The target is a cytochrome c domain-containing protein from Alcaligenaceae.

Target sequence: MWTSLRLACLGAVLLAFTPWAHAQEEMAGTGDYLQSSQAFKDYMLQCAGCHRYDGQGLTHRGIPNFNQSIGLFTRLPAGRDYMIRVPGASQSQLDNADLARVLNWIVAKFSPEEMTPDYRPFTSAEVGASRRHRFDDVLKARTELTVKMNSMGLEPAPYLYGSMDR

Starting binder sequence: SKLKEMTREHKLFLEVEKIYKKLEKKLRALLAKASDDDTAARALQEMLREFPNFKENFKDFKKEYDRAKNQ

A model of the two together, with the target as the first chain:
């Protein structure tokens, strides 16, 4: 049985077999986001100086805790825009795709129980569209967002910006 | 398991440490050469402020990792 030797079939299988390139973009589950070595390294290089390796932040210095909180922000457009536009994210050296990947990693790592079953991951396109619209006043943006979230029964981590001296 | 995840993260953290050490060496060499340019010296000093933060992060992660290994 020499049907396995038909080179035309092997060629068609290879063309139909583009799942490896596609699989790199199908990191949809919570564990899939955590498997990104690049996102881990980007977090440690770009974010952990302020938010710490464990995401606890430094609340008395105005750096909010991500744990059991950051996933709540993904449930509304203003929360997602806030995550993209805060100075630490928007001013980072990460390109839009890398920023999207690290944001998904942050949510999966620190706030998996706050993700909804229909969690929509951040994408390069969403980051690029939102990132160019900077906040004029980050404190005001966070405060208004927190009021909105509280009205929905969501209780994000405290934000004490302006009470810190450093 | 959690220990398996932390073992993987520890390996990745060591790779980040190598990046930081290499970058720190380059930045300090550039700072030593930037004595006549206050703007460049300030920019380099600001970049160098991140290195103590990383060292503290890695130390605290290592304590947690060592604790997990003893369970």

All structures and binding outcomes described here come from a structure prediction model, and none has been measured.

## Design 1: R8F

Arg8, on the binder's first helix, hydrogen-bonds to the target's Ser37 and to the backbone of its Leu34 and Gln35, while lying against Gln35. R8F replaces it with an aromatic ring.

The design comes out far behind the start in the prediction, and the model cannot place it on the target with confidence. A phenyl ring has no hydrogen-bond donors, so the likely cost is the arginine's hold on this polar patch. The starting design remains the running best.

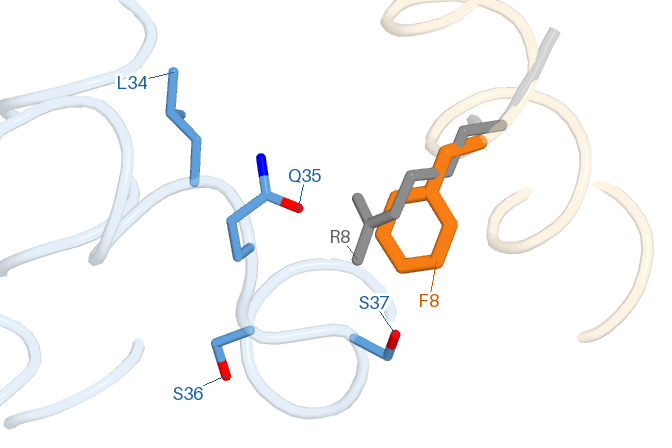
R8F laid onto the earlier design's pose, with the old side chain in gray, the new one in orange, and target residues Leu34, Gln35, Ser36 and Ser37 in blue. The close-ups each come from a single predicted structure, whose polar contacts are dashed; the text goes by what most predictions agree on, which may be fewer bonds.

## Design 2: E50Q and F51L

Both substitutions fall on the binder's second helix, where Glu50 only grazes the target's Gly49 and Phe51 makes no consistent contact with the target.

By the model, this design is more likely to bind than the start, and it becomes the running best with both substitutions. Gln50 still just brushes Gly49, and Leu51 stays out of the interface. Elsewhere, the binder's Asn53 settles against Gly49, while its Phe13 loses touch with the target's Tyr53. A small shift in how the helices sit may be responsible, but neither substitution can be credited alone.

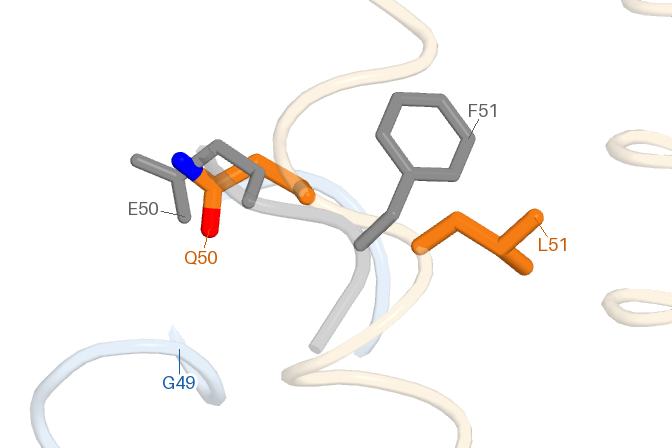
E50Q and F51L, shown with the target's Gly49.

## Design 3: R8F

R8F is now made in the new running best, where the binder's Arg8 has the same hydrogen bonds to the target's Leu34, Gln35 and Ser37.

The prediction puts it behind the running best. This time there is a pose to inspect, and Phe8 merely skims Leu34 and Gln35, with the hydrogen bonds gone. That supports the idea that this patch needs a polar partner and offers a ring little to rest on.

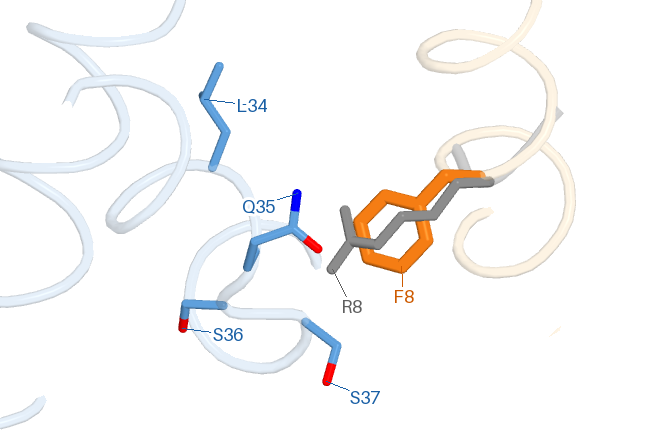
R8F beside target residues Leu34, Gln35, Ser36 and Ser37.

## Design 4: E9V

Glu9, on the binder's first helix, leans against the target's Phe40 and forms a salt bridge with its Lys109. E9V puts a short, branched hydrocarbon there.

The result falls far behind the running best in the prediction, with no reliable placement on the target. Valine is hydrophobic enough for an aromatic neighbor but cannot pair with lysine, so the missing salt bridge is a plausible cause. Its lower preference for helices may add to the cost.

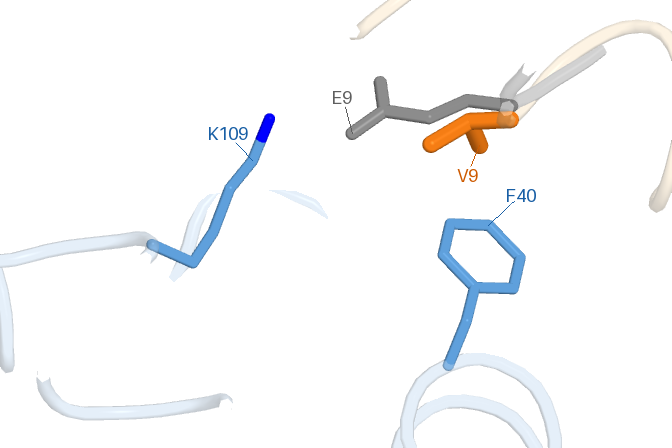
E9V overlaid on the earlier design's pose, with the target's Phe40 and Lys109.

## Design 5: F13Y

In the running best, Phe13 of the first helix rests against the target's Phe40 and Met44. F13Y adds a hydroxyl at the tip of the ring.

The model rates this design far less likely to bind. Yet Tyr13 keeps both neighbors, and the binder's Ile19 gains contact with the target's Leu45, so the contacts do not explain the drop. One possibility is that the hydroxyl must shed water to enter a nonpolar site and gets no hydrogen bond in return.

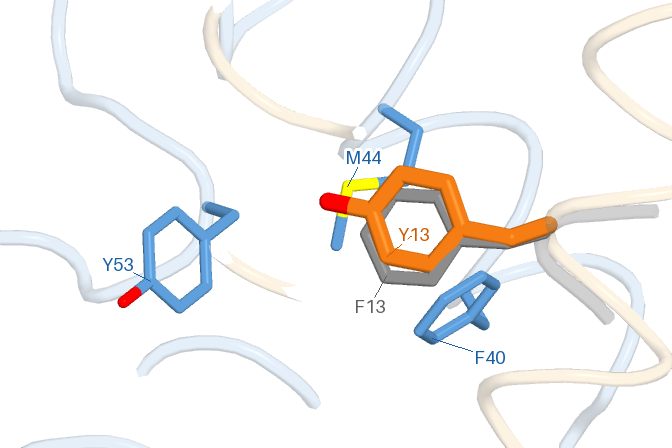
F13Y with target residues Phe40, Met44 and Tyr53.

## Design 6: E9R

E9R reverses the charge of the binder's Glu9, which touches the target's Phe40 and pairs with its Lys109.

Against the running best, the design comes out far behind in the prediction, and its docking is uncertain. Arginine suits a helix and is long enough to reach Phe40, but it would bring a positive charge up to the lysine. Taken with E9V, this suggests that the negative charge is what matters most here.

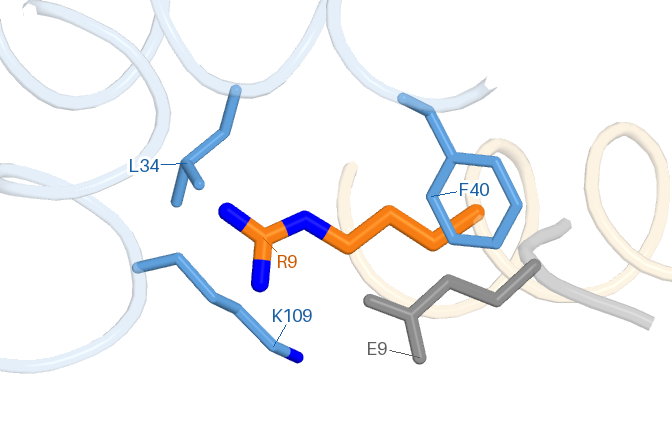
E9R superimposed on the earlier design's pose, near the target's Leu34, Phe40 and Lys109.

## Design 7: E9I and F13Y

These substitutions sit a turn apart on the binder's first helix. Glu9 and Phe13 both contact the target's Phe40, with Glu9 also reaching its Lys109 and Phe13 its Met44.

The pair is far less likely to bind than the running best, by the model, which finds no convincing pose. Isoleucine cannot make the salt bridge, and F13Y is already costly alone. Both may contribute, though the share due to E9I cannot be separated out.

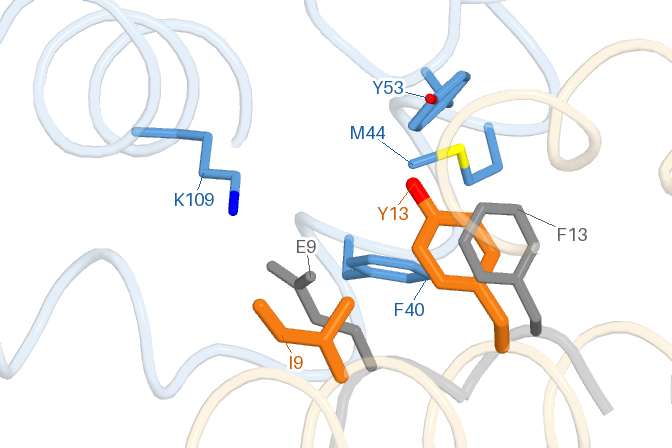
E9I and F13Y laid onto the earlier design's pose, with target residues Phe40, Met44, Tyr53 and Lys109.

## Design 8: L12I

Leu12, on the binder's first helix, nestles against the target's Ser37 and Phe40. L12I keeps the size and hydrophobicity but moves the branch next to the backbone.

In the prediction, this lands far behind the running best. Ile12 retains both contacts and adds the target's Lys41, while the binder's Phe13 and Phe54 pick up the target's Tyr53 and Met44, respectively. However, the binder's Arg8 loses its backbone hydrogen bonds to Leu34 and Gln35 and no longer lies against Gln35. The new shape seems to reseat the helix, and the added packing apparently does not make up for loosening Arg8.

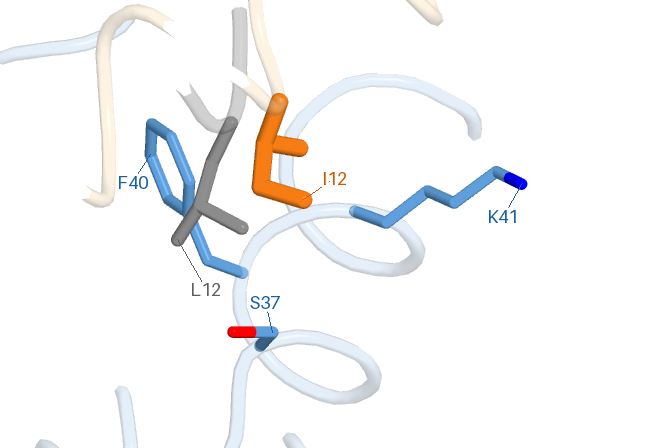
L12I against the target's Ser37, Phe40 and Lys41.

## Design 9: L30T

Leu30 lies toward the far end of the binder's first helix and has no lasting contact with the target. L30T makes it smaller and more polar.

This design comes out ahead in the prediction and becomes the running best, carrying L30T along with E50Q and F51L. Thr30 does not engage the target either, so the contacts offer no explanation. Any effect is presumably indirect, perhaps through how the binder's helices fit together.

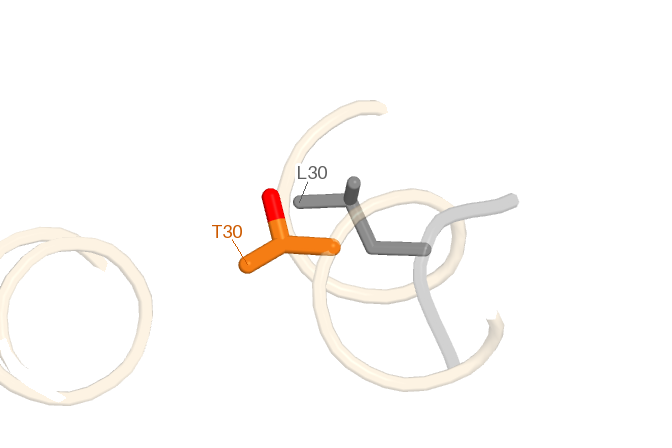
L30T, with no target residue close enough to be drawn.

## Design 10: L12V

L12V shortens the binder's Leu12, the side chain that meets the target's Ser37 and Phe40.

Binding is less likely than for the running best, by the model. Val12 keeps those neighbors and also touches the target's Lys41, as the binder's Ile19 now does. On the second helix, Phe54 reaches the target's Met44 and Asn53 hydrogen-bonds to the backbone of its Gly49, but Asn57 loses a hydrogen bond to its Arg52. Valine and isoleucine both branch at the beta carbon, and both disturb hydrogen bonds elsewhere, which suggests that leucine's shape helps seat the whole interface.

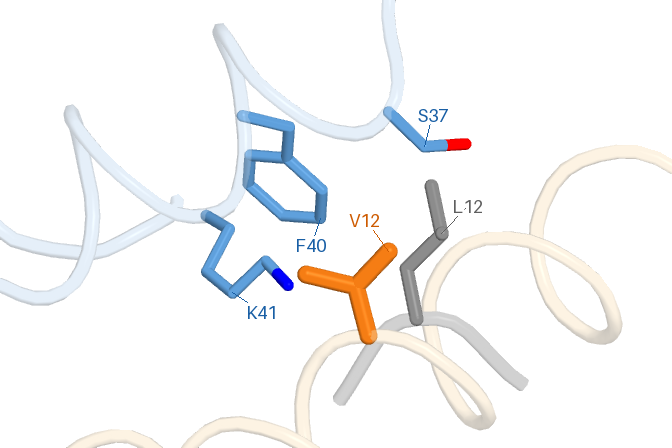
L12V with target residues Ser37, Phe40 and Lys41.

## Design 11: R8F and F58R

In the running best, Arg8 hydrogen-bonds to the target's Ser37 and the backbone of its Gln35. Here R8F is combined with F58R, at a second-helix position with no regular target contact.

The combination ends up far behind in the prediction, without a well-defined complex. F58R restores the binder's net charge but does not rescue R8F, as expected if the local hydrogen bonds of Arg8 are what count. Whether F58R does harm of its own is unknown.

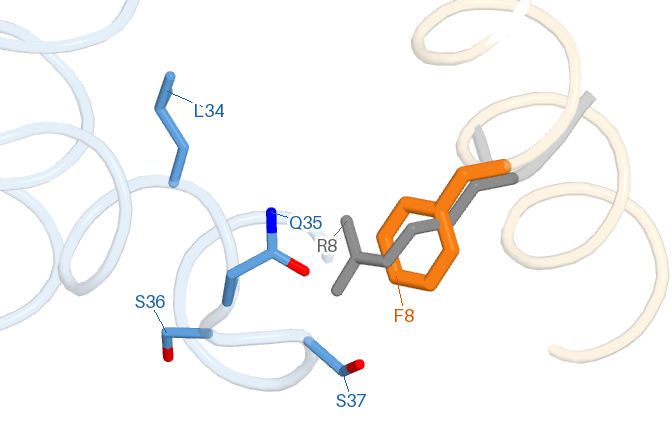
R8F from this design, overlaid on the earlier pose beside the target's Leu34, Gln35, Ser36 and Ser37.

## Design 12: N57G

Asn57, on the binder's second helix, lies against the target's loop residues Arg52 and Tyr53. It hydrogen-bonds to Arg52 and to the target backbone at Ala48 and Tyr53. N57G removes the side chain altogether.

The model places this design behind the running best. Gly57 is left with only a glancing contact to Tyr53, although the binder's Asn53 gains a hydrogen bond to the target backbone at Gly49. Losing the amide probably loosens the hold on the loop, and glycine may also make the helix less stable.

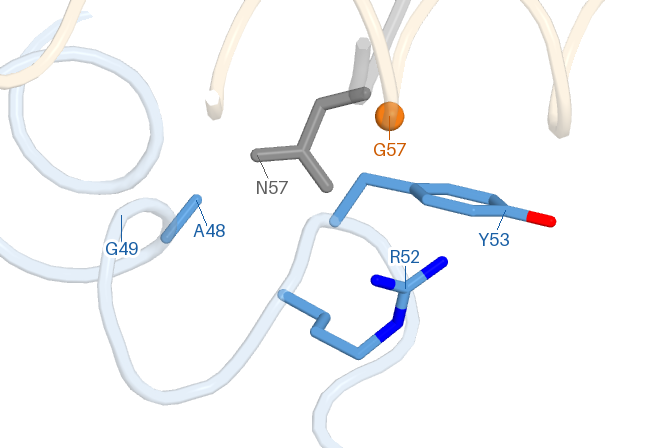
N57G with the target's Ala48, Gly49, Arg52 and Tyr53.

## Design 13: R8F and N53D

R8F removes the binder's hydrogen-bonding partner for the target's Gln35 and Ser37. N53D puts a negative charge on the second helix, where Asn53 sits against the target's Gly49.

By the model, the design is far less likely to bind than the running best, and no trustworthy pose emerges. The loss of Arg8 could be enough to account for this, so little can be concluded about Asp53.

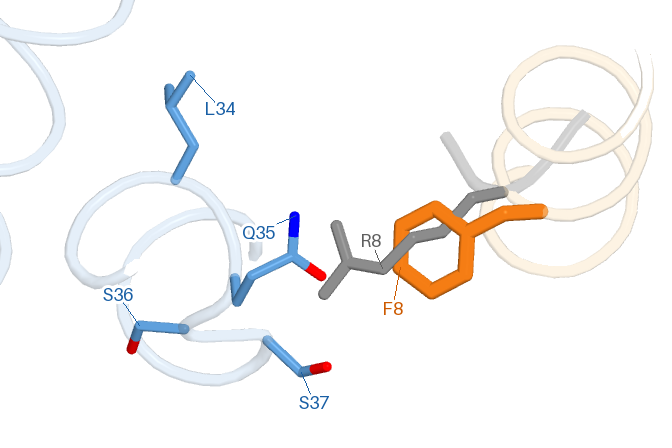
R8F from this design, set on the earlier pose with target residues Leu34, Gln35, Ser36 and Ser37.

## Design 14: N57Q

N57Q adds a methylene to the binder's Asn57, whose amide engages the target's Ala48, Arg52 and Tyr53.

The prediction comes out about level with the running best, which keeps its asparagine. Gln57 preserves the backbone hydrogen bonds to Ala48 and Tyr53 and still lies against Arg52 and Tyr53, though without the hydrogen bond to Arg52. The binder's Phe54 gains contact with the target's Met44, while the binder's Asn53 leaves Gly49. Set beside N57G, this suggests that an amide reaching the target backbone matters more than its exact length.

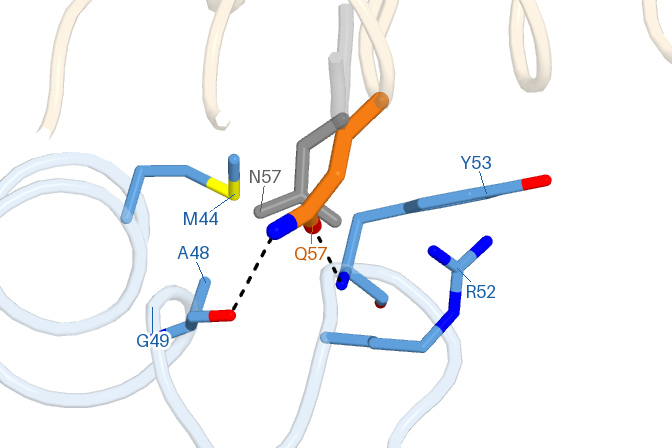
N57Q among target residues Met44, Ala48, Gly49, Arg52 and Tyr53.

## Design 15: R8W and L12W

Tryptophans replace Arg8 and Leu12 on successive turns of the binder's first helix. Arg8 bonds to the target's Gln35 and Ser37, and Leu12 fits against its Ser37 and Phe40.

This design trails far behind the running best in the prediction and cannot be docked with any certainty. The bulky rings probably crowd a close-fitting surface while giving up the arginine's hydrogen bonds, but their separate effects are unresolved.

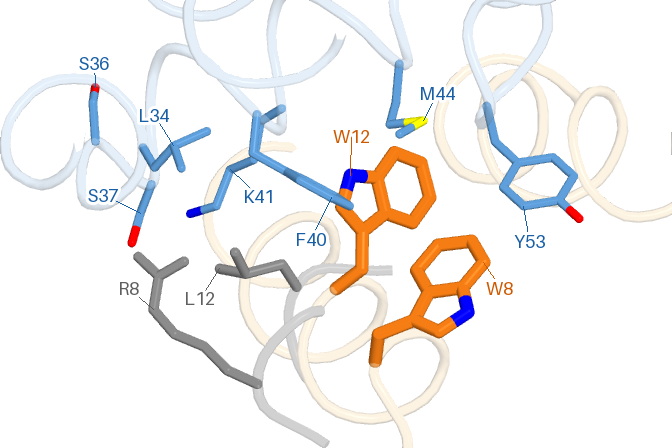
R8W and L12W laid onto the earlier design's pose, with target residues including Leu34, Ser37, Phe40 and Lys41.

## Design 16: T39P

Thr39 sits near the start of the binder's second helix, with no persistent target contact. T39P replaces it with proline.

The model finds the design about as likely to bind as the running best, and the substitution is not carried forward. Pro39 also stays clear of the target. Proline is often tolerated in the first turn of a helix, which may be why it makes so little difference.

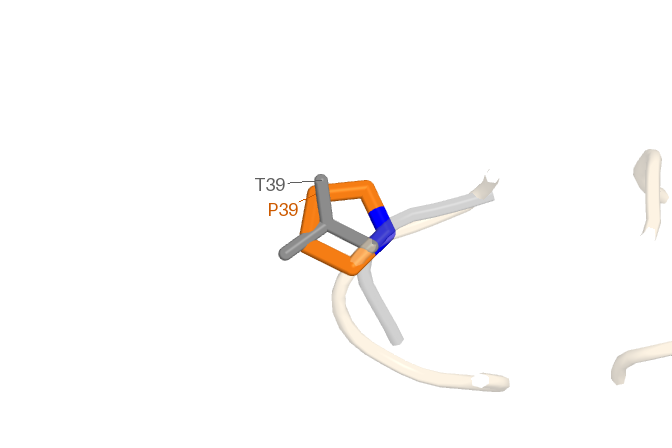
T39P, with no target residue near enough to show.

## The overall best

The best is design 9, which carries L30T, E50Q and F51L. It comes out far ahead of the start in the prediction, with a confidently modelled interface.

Final binder sequence: SKLKEMTREHKLFLEVEKIYKKLEKKLRATLAKASDDDTAARALQEMLRQLPNFKENFKDFKKEYDRAKNQ

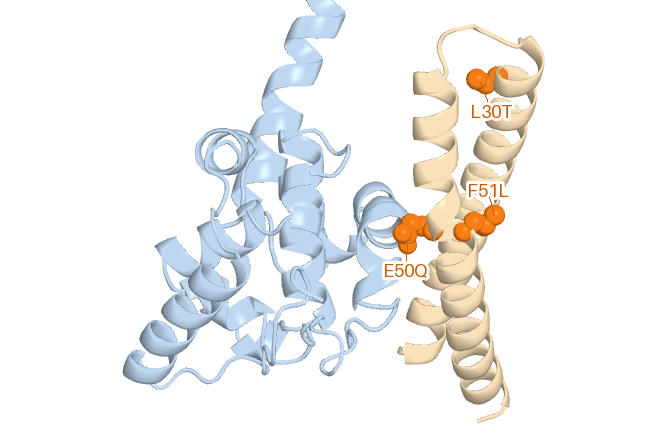
The whole final complex, with the target in pale blue, the binder in pale orange, and side chains that differ from the start as orange spheres.

## What this target wants

The predictions favor a hydrophobic strip on the binder's first helix, bordered by polar partners. Leu12, Phe13, Val16, Ile19 and Tyr20 cover the target's surface around Phe40, Lys41, Met44 and Leu45. Beside them, Arg8 hydrogen-bonds to the target's Gln35 and Ser37, Glu5 and Glu9 pair with its Lys109, and Glu15 pairs with its Lys41. On the second helix, Asn57, Asp60, Phe61 and Glu64 hold the target's loop at Arg52 and Tyr53, while Asn53 meets its Gly49.

Among the interface positions tested alone, the model prefers arginine's hydrogen-bond donors at 8, a negative charge at 9, leucine at 12, a ring without a hydroxyl at 13, and an amide, either asparagine or glutamine, at 57. The roles of the others rest on modelled contacts only.

The predictions disfavor an aromatic ring at 8, loss or reversal of the charge at 9, beta branching at 12, tyrosine at 13 and glycine at 57. Extra contacts are no guarantee of a better outcome. The predicted gains here come from leaving the main interface residues intact and changing positions at its edge or away from it.